Changes to a nanobody against RaiA

The target was the ribosome-associated translation inhibitor RaiA from a candidate division WOR-3 bacterium.

Target sequence: MKINITARHFEVPESLFSLIEKKKKKFERFENLILDFTLALSKDSLYFISEGKVKLKTGILNAKVQNPELGVAVNETFDKLLIQLKKHHEKLVEKNVRRK

Starting nanobody, numbered sequentially along the chain: QVQLVESGGGSVQAGGSLRLSCAASGKTSSIDMMGWFRQAPGKEREGVAALRPSTGKPYYADSVKGRFTVSLDNAKNTVYLQMNSLKPEDTALYYCAAVLVEPKTGGEREYNTYWGQGTQVTVSA

The predicted pose of the binder on its target:
Amino acid sequence: MKINITARHFEVPESLFSLIEKKKKKFERFENLILDFTLALSKDSLYFISEGKVKLKTGILNAKVQNPELGVAVNETFDKLLIQLKKHHEKLVEKNVRRK
Amino acid sequence: QVQLVESGGGSVQAGGSLRLSCAASGKTSSIDMMGWFRQAPGKEREGVAALRPSTGKPYYADSVKGRFTVSLDNAKNTVYLQMNSLKPEDTALYYCAAVLVEPKTGGEREYNTYWGQGTQVTVSA
Repeated sequence: MKINITARHFEVPESLFSLIEKKKKKFERFENLILDFTLALSKDSLYFISEGKVKLKTGILNAKVQNPELGVAVNETFDKLLIQLKKHHEKLVEKNVRRK
Repeated sequence: QVQLVESGGGSVQAGGSLRLSCAASGKTSSIDMMGWFRQAPGKEREGVAALRPSTGKPYYADSVKGRFTVSLDNAKNTVYLQMNSLKPEDTALYYCAAVLVEPKTGGEREYNTYWGQGTQVTVSA
């Protein structure tokens, strides 16, 4: 599963790619639902902004987090997206059971 | 846009050494960073060592500092991982990774990570 990463106003540190690979693993079981996954990062004078978007066949999931620490902002972005993705998948499974 | 070819994996006894190589071809001028990840059975993939061609400064995970050395031959677009004092817990599938960067309008930079197929390292007690 590929995640498109963009960054504005800072150079992405080496440790962030390790973090992203770790967090990405939990999404791989849902890979067949995901059409596109983007992570847009930016730095303001005081904090980092992390915005994640997961495009599905049936909608778009979005999370945006601000934090003085880049790792915290990114970690929370992934966690919020994973919660939304799990809820979306549960609704798809529930709908299929009701049809039977 | 890059192809990564790994070599040098194998089996050794604890305390032994191995040297991994990863040759990059294709759009190598866009490489921002090259390095090594590993994944042991039942564990998450973790970063091991990396460096930027532009600075030559290496990065290491705490678990390998002092034992592993990452280096780059810019002329060959090849990254190496010298692994010394190997332990059974170093047993994993080792992946070469290259992070490419493309500048975009408005000062935005786009990063894409490319992966090798992996080379197995097995360290017996």

All structures and changes in binding described here were computed, and none was measured.

The starting nanobody served as the first template and received Asp32His + Arg52Tyr + Val99Leu. In CDR1, Asp32 lay near the like-charged target Glu11. In CDR2, Arg52 formed salt bridges with target Glu11 and Glu14, and in CDR3, Val99 rested on target Phe17. The calculation strongly disfavored the variant and gave no reliable binding geometry. Losing a positive charge beside the glutamates was a plausible cause.

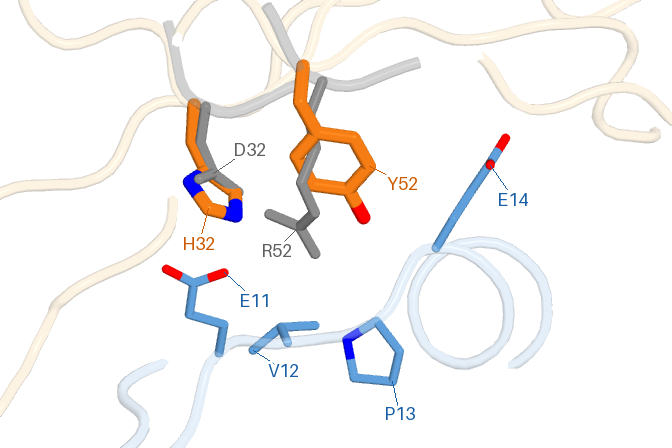
Arg52Tyr and Asp32His near target Glu11 and Glu14, with old side chains gray, new ones orange and target residues blue. Here and below, any dashes link polar atoms that lie close in one sampled model; the text goes by what most predictions agree on, which may be fewer bonds.

Glu110Gly + Tyr111Leu + Thr113Ile altered CDR3. Glu110 lay against target Thr6, Tyr111 against target Ile5, Val12 and Phe17, and Thr113 grazed that phenylalanine. Predicted binding was essentially unchanged. Leu111 kept the backbone hydrogen bond to target Ile5 but lost Phe17, which the binder's Ile113 now covered, perhaps in compensation.

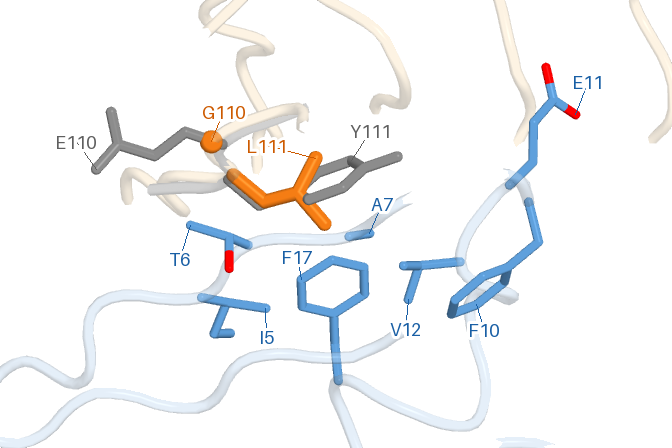
Tyr111Leu and Glu110Gly with target Ile5, Thr6, Val12 and Phe17.

Val99Pro + Glu110Gln replaced residues touching target Phe17 and Thr6, respectively. This variant was heavily disfavored and could not be placed with confidence. Proline, which restricts the backbone and lacks an amide hydrogen, may have distorted the base of CDR3.

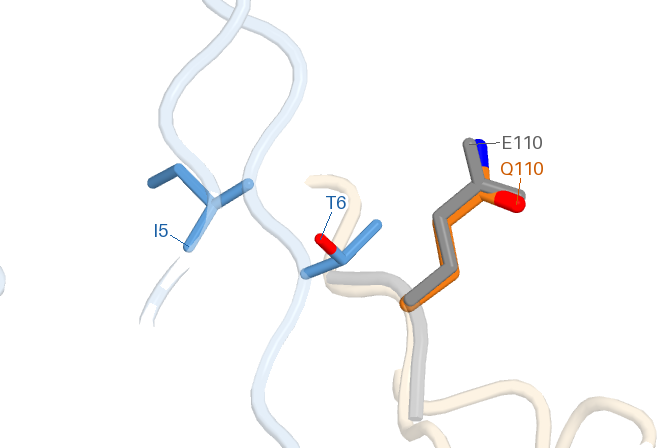
Glu110Gln beside target Ile5 and Thr6.

Next came Glu108Ala + Glu110Asn + Thr113Ser. Both glutamates contacted target Thr6, with Glu108 hydrogen-bonding to it and also reaching target Arg8, while Thr113 brushed target Phe17. The calculation disfavored the variant. No dependable complex emerged, though alanine could not have kept the side-chain hydrogen bond.

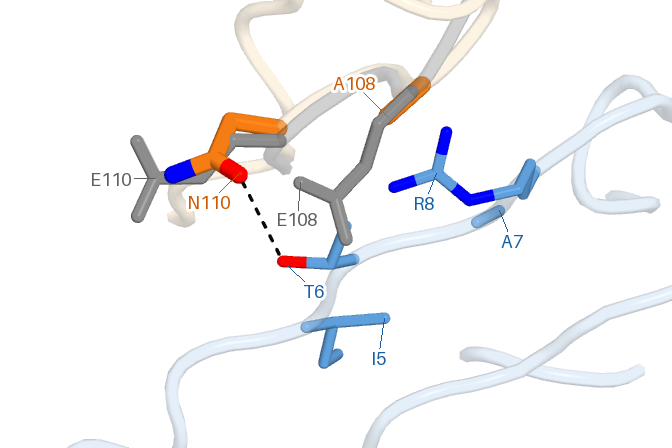
Glu108Ala and Glu110Asn along target Ile5 to Arg8.

In Lys57Arg + Val99Leu + Thr113Phe, the original CDR2 lysine skimmed target Glu14, and Val99 and, more faintly, Thr113 met target Phe17. The combination was disfavored, and its position on the target was uncertain. Enlarging both neighbors of that ring may have crowded it.

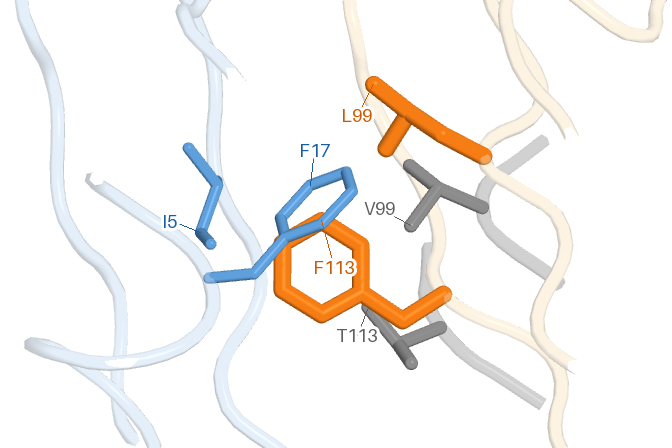
Thr113Phe and Val99Leu near target Ile5 and Phe17.

Gly106Trp + Gly107Phe + Glu108His changed the middle of CDR3. The Gly106 backbone hydrogen-bonded to target Arg8, Gly107 lightly met target Ala7 to His9, and Glu108 contacted target Thr6 and Arg8. The calculation disfavored this by a wide margin and found no convincing arrangement. The loop may have needed the flexibility or small size of glycine.

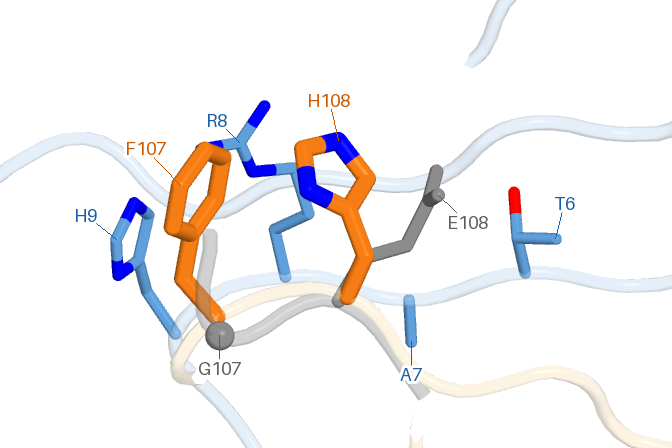
Glu108His and Gly107Phe, laid onto the template's pose, beside target Thr6 to His9.

Glu110Asp + Tyr111Val + Asn112Val covered a stretch running along a target strand. Glu110 touched target Thr6, Tyr111 paired backbones with target Ile5, and Asn112 hydrogen-bonded to target Lys2. The variant was strongly disfavored, with no trustworthy structure. Valine may have been too short for the hydrophobic patch around target Ile5, where leucine had been tolerated, but the other changes could also have been responsible.

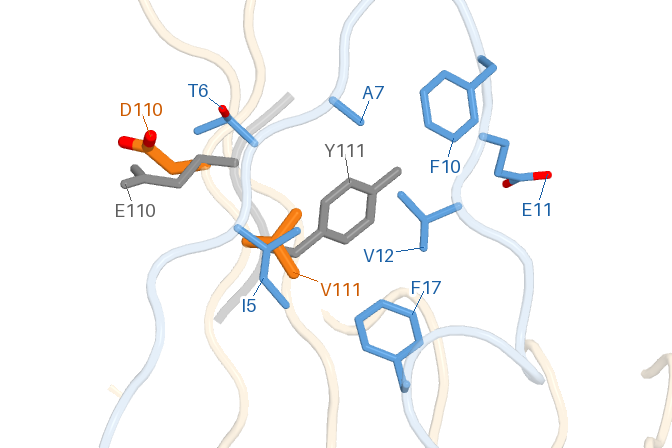
Tyr111Val and Glu110Asp, overlaid on the template's pose, with target Ile5, Thr6, Val12 and Phe17.

Asp32Tyr + Met33Leu + Glu110Thr replaced the aspartate near target Glu11, a CDR1 methionine against target Glu14 and Phe17, and the glutamate on target Thr6. The calculation strongly favored the variant, which became the template. Tyr32 hydrogen-bonded to the backbone of target Val12 and leaned on target Phe17, while Leu33 and Thr110 kept contact with target Glu14 and Thr6. Relief of charge repulsion and the new tyrosine contacts probably helped, although no change was tested alone.

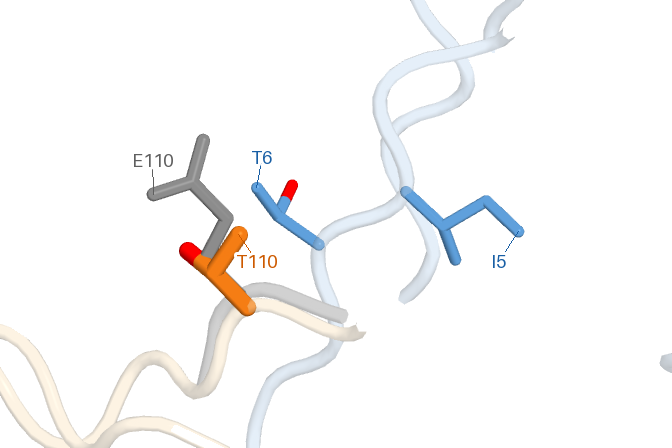
Glu110Thr beside target Ile5 and Thr6.

Tyr59Arg + Thr105Arg + Tyr111Phe followed. Tyr59 of CDR2 lay on target Glu14, Thr105 of CDR3 grazed target Arg8, and Tyr111 occupied the hydrophobic patch. This set was sharply disfavored. Arg59 and Phe111 kept their predecessors' contacts, Arg105 found no lasting partner, and Asn112 lost its hydrogen bond to target Lys2. These small differences did not explain so large an effect.

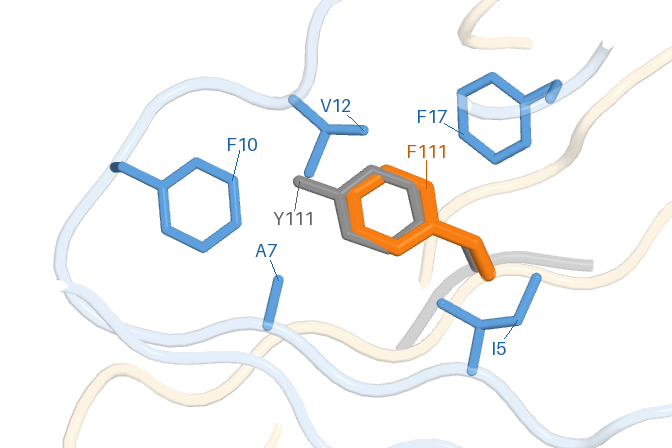
Tyr111Phe among target Ile5, Val12 and Phe17.

Tyr59Ile + Val99Ala + Thr110Ser shrank the side chains resting on target Glu14, Phe17 and Thr6, respectively. The calculation disfavored the result. Ile59 and Ala99 held their contacts, but Ser110 hardly reached the target and Glu108 came away from target Arg8. Looser packing may have outweighed a new salt bridge from Arg109 to target Glu11.

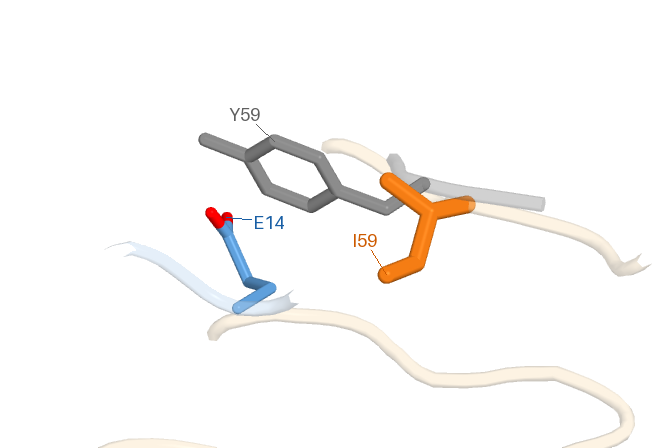
Tyr59Ile next to target Glu14.

Leu33Ile + Thr110Phe + Asn112Gly changed residues contacting target Glu14, Thr6 and Lys2, in that order. It was strongly disfavored. Phe110 took up the backbone bond to target Ile5 and the hydrophobic contacts characteristic of Tyr111, while Glu108 replaced Arg109 opposite target Ala7. CDR3 had apparently slipped by one residue, perhaps because the new ring competed for the patch, and Glu108 lost its packing against target Thr6 and Arg8.

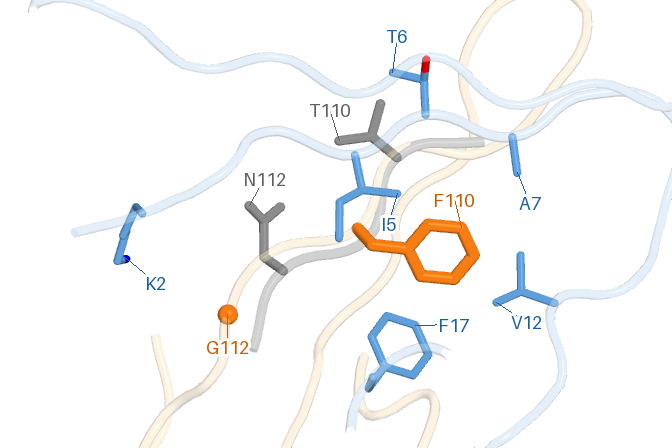
Thr110Phe and Asn112Gly with target Lys2, Ile5, Val12 and Phe17.

Thr105Pro + Glu108Asp involved the threonine at the edge of target Arg8 and the glutamate hydrogen-bonded to target Thr6. The calculation disfavored the pair. Asp108 traded that bond for a salt bridge with target Arg8, and the loop gained backbone bonds to target His9. Thr110 exchanged packing for a hydrogen bond at target Thr6, and Asn112 lost its bond to target Lys2. The added polar contacts seemingly did not repay the rearrangement.

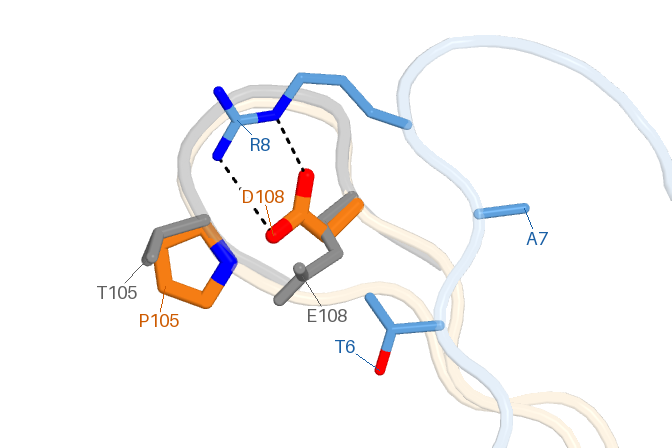
Glu108Asp and Thr105Pro near target Thr6 and Arg8.

Lys104Leu + Thr113Met replaced a CDR3 lysine with no persistent target contact and a threonine just reaching target Phe17. The variant was favored and became the template. Met113 lay against target Glu21, Leu104 brushed target Thr6, and Thr110 gave up packing there for a hydrogen bond to the backbone of target Ile5. The nonpolar side chains may have extended the buried surface at the rim of the interface.

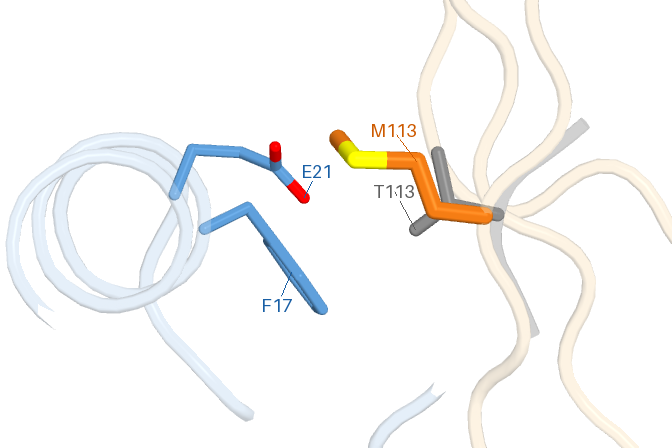
Thr113Met with target Phe17 and Glu21.

In Ser29Phe + Val101Arg + Arg109Tyr, neither Ser29 of CDR1 nor Val101 of CDR3 had a regular target partner, and Arg109 paired backbones with target Ala7. The calculation showed no clear preference, so the template stayed. Phe29 made no stable contact, Arg101 only grazed target Glu11, and Tyr111 added contact with target Ala7. Tyr109 preserved the pairing, as might be expected of a main-chain bond.

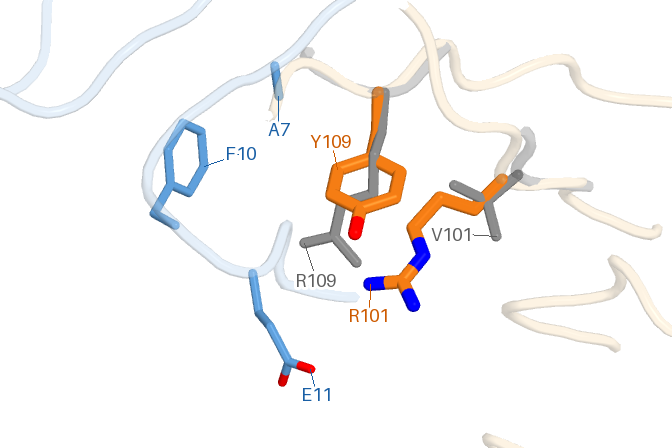
Arg109Tyr and Val101Arg near target Ala7, Phe10 and Glu11.

Arg109Lys + Thr110Glu + Met113Ile changed the residues bonded to the target backbone at Ala7 and Ile5, along with the methionine on target Glu21. It was neither favored nor disfavored, and was not kept. Lys109 maintained the pairing, and Glu110 hydrogen-bonded to target Asn4 and touched target Thr6. Those gains may have balanced the fainter contact of Ile113 and the loss of the bond from Gly106 to target Arg8.

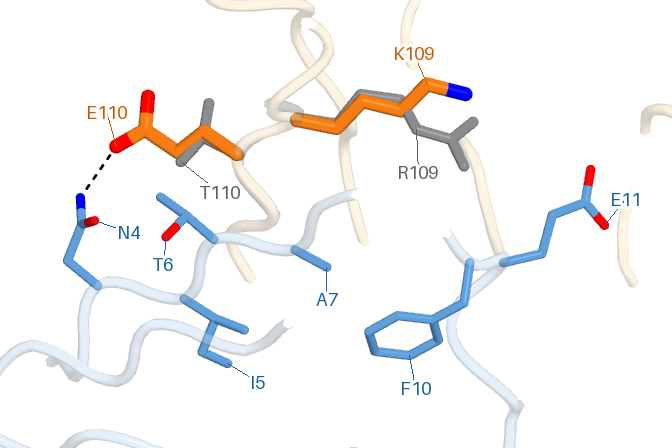
Arg109Lys and Thr110Glu along target Asn4 to Ala7.

Tyr59Gly + Tyr111Met removed one ring that lay against and hydrogen-bonded to target Glu14, and another seated among target Ile5, Val12 and Phe17. The calculation heavily disfavored the variant and left its binding mode unresolved. Losing aromatic packing at both sites was a likely cause, though their shares could not be separated.

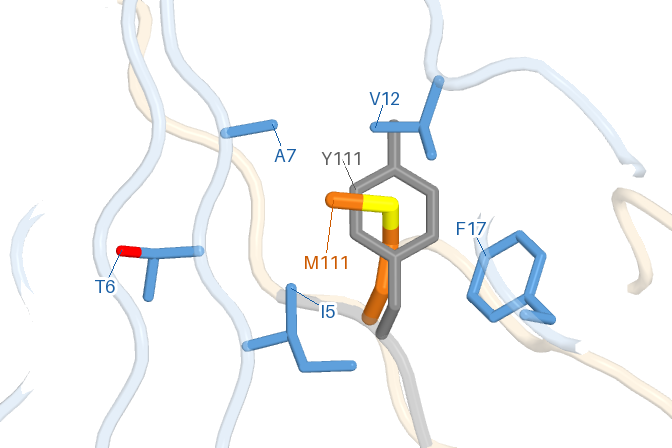
Tyr111Met among target Ile5, Val12 and Phe17.

Val101Arg + Thr105Gly + Arg109Tyr altered the unengaged valine, the threonine skimming target Arg8 and the arginine paired with target Ala7. The calculation favored it, and it became the template. Tyr109 kept the pairing, Arg101 lightly met target Glu11, and Gly105 had no consistent contact. Tyr111 gained contact with target Ala7 and a hydrogen bond to the backbone of target Val12, and Ala50 met target Glu14, although Gly106 and Thr110 lost hydrogen bonds. Since Val101Arg + Arg109Tyr had made no difference alongside Ser29Phe, Gly105 may have let the loop settle, or Phe29 may have masked a benefit.

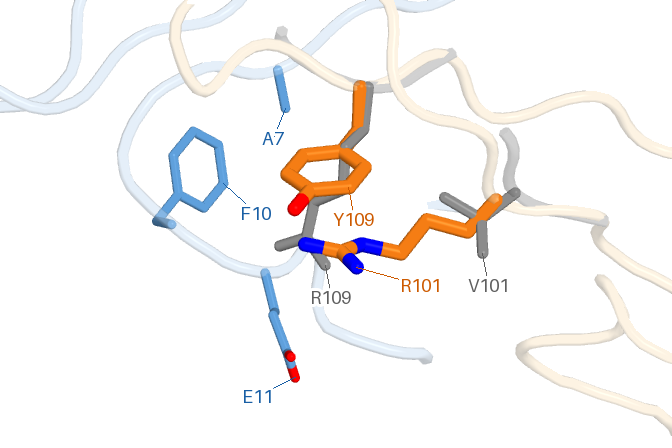
Arg109Tyr and Val101Arg beside target Ala7, Phe10 and Glu11.

The best design overall carried Asp32Tyr + Met33Leu + Val101Arg + Lys104Leu + Thr105Gly + Arg109Tyr + Glu110Thr + Thr113Met, and the calculation strongly favored it over the start.

Final sequence: QVQLVESGGGSVQAGGSLRLSCAASGKTSSIYLMGWFRQAPGKEREGVAALRPSTGKPYYADSVKGRFTVSLDNAKNTVYLQMNSLKPEDTALYYCAAVLREPLGGGEYTYNMYWGQGTQVTVSA

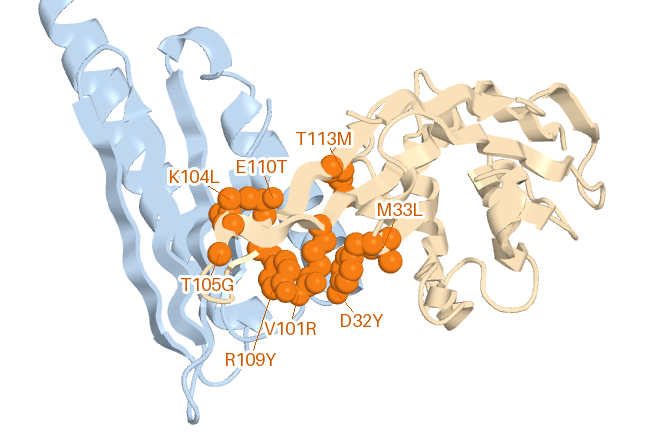
The whole final complex, with the target pale blue, the binder pale orange and side chains that differ from the start as orange spheres.

The predictions favored a binder whose CDR3 ran along the target strand, with the backbones of positions 109 and 111 paired to target Ala7 and Ile5. Position 109 accepted arginine, lysine or tyrosine. Position 111 appeared more demanding: tyrosine covered target Ile5, Val12 and Phe17 in every favored variant, and only leucine replaced it without a predicted loss. Nearby, the favored designs held Glu108 against target Thr6 and Arg8, with threonine at binder position 110, where glutamate was also tolerated.

Toward the target helix and the loop before it, the predictions favored Tyr32 and a positive Arg52 beside target Glu11, and Leu33 and Tyr59 against target Glu14. Val99 and Met113 covered target Phe17, while Met113 and the untested framework residues Phe37 and Trp115 met target Glu21.

Features to avoid in the binder, as judged from combined changes, were bulky rings at 106, 107 or 110, a shorter side chain at 108, and replacement of Tyr59, Val99, Asn112 or Arg52. Extra salt bridges did not guarantee better predicted binding, and gains came where the strand pairing and hydrophobic packing stayed in place.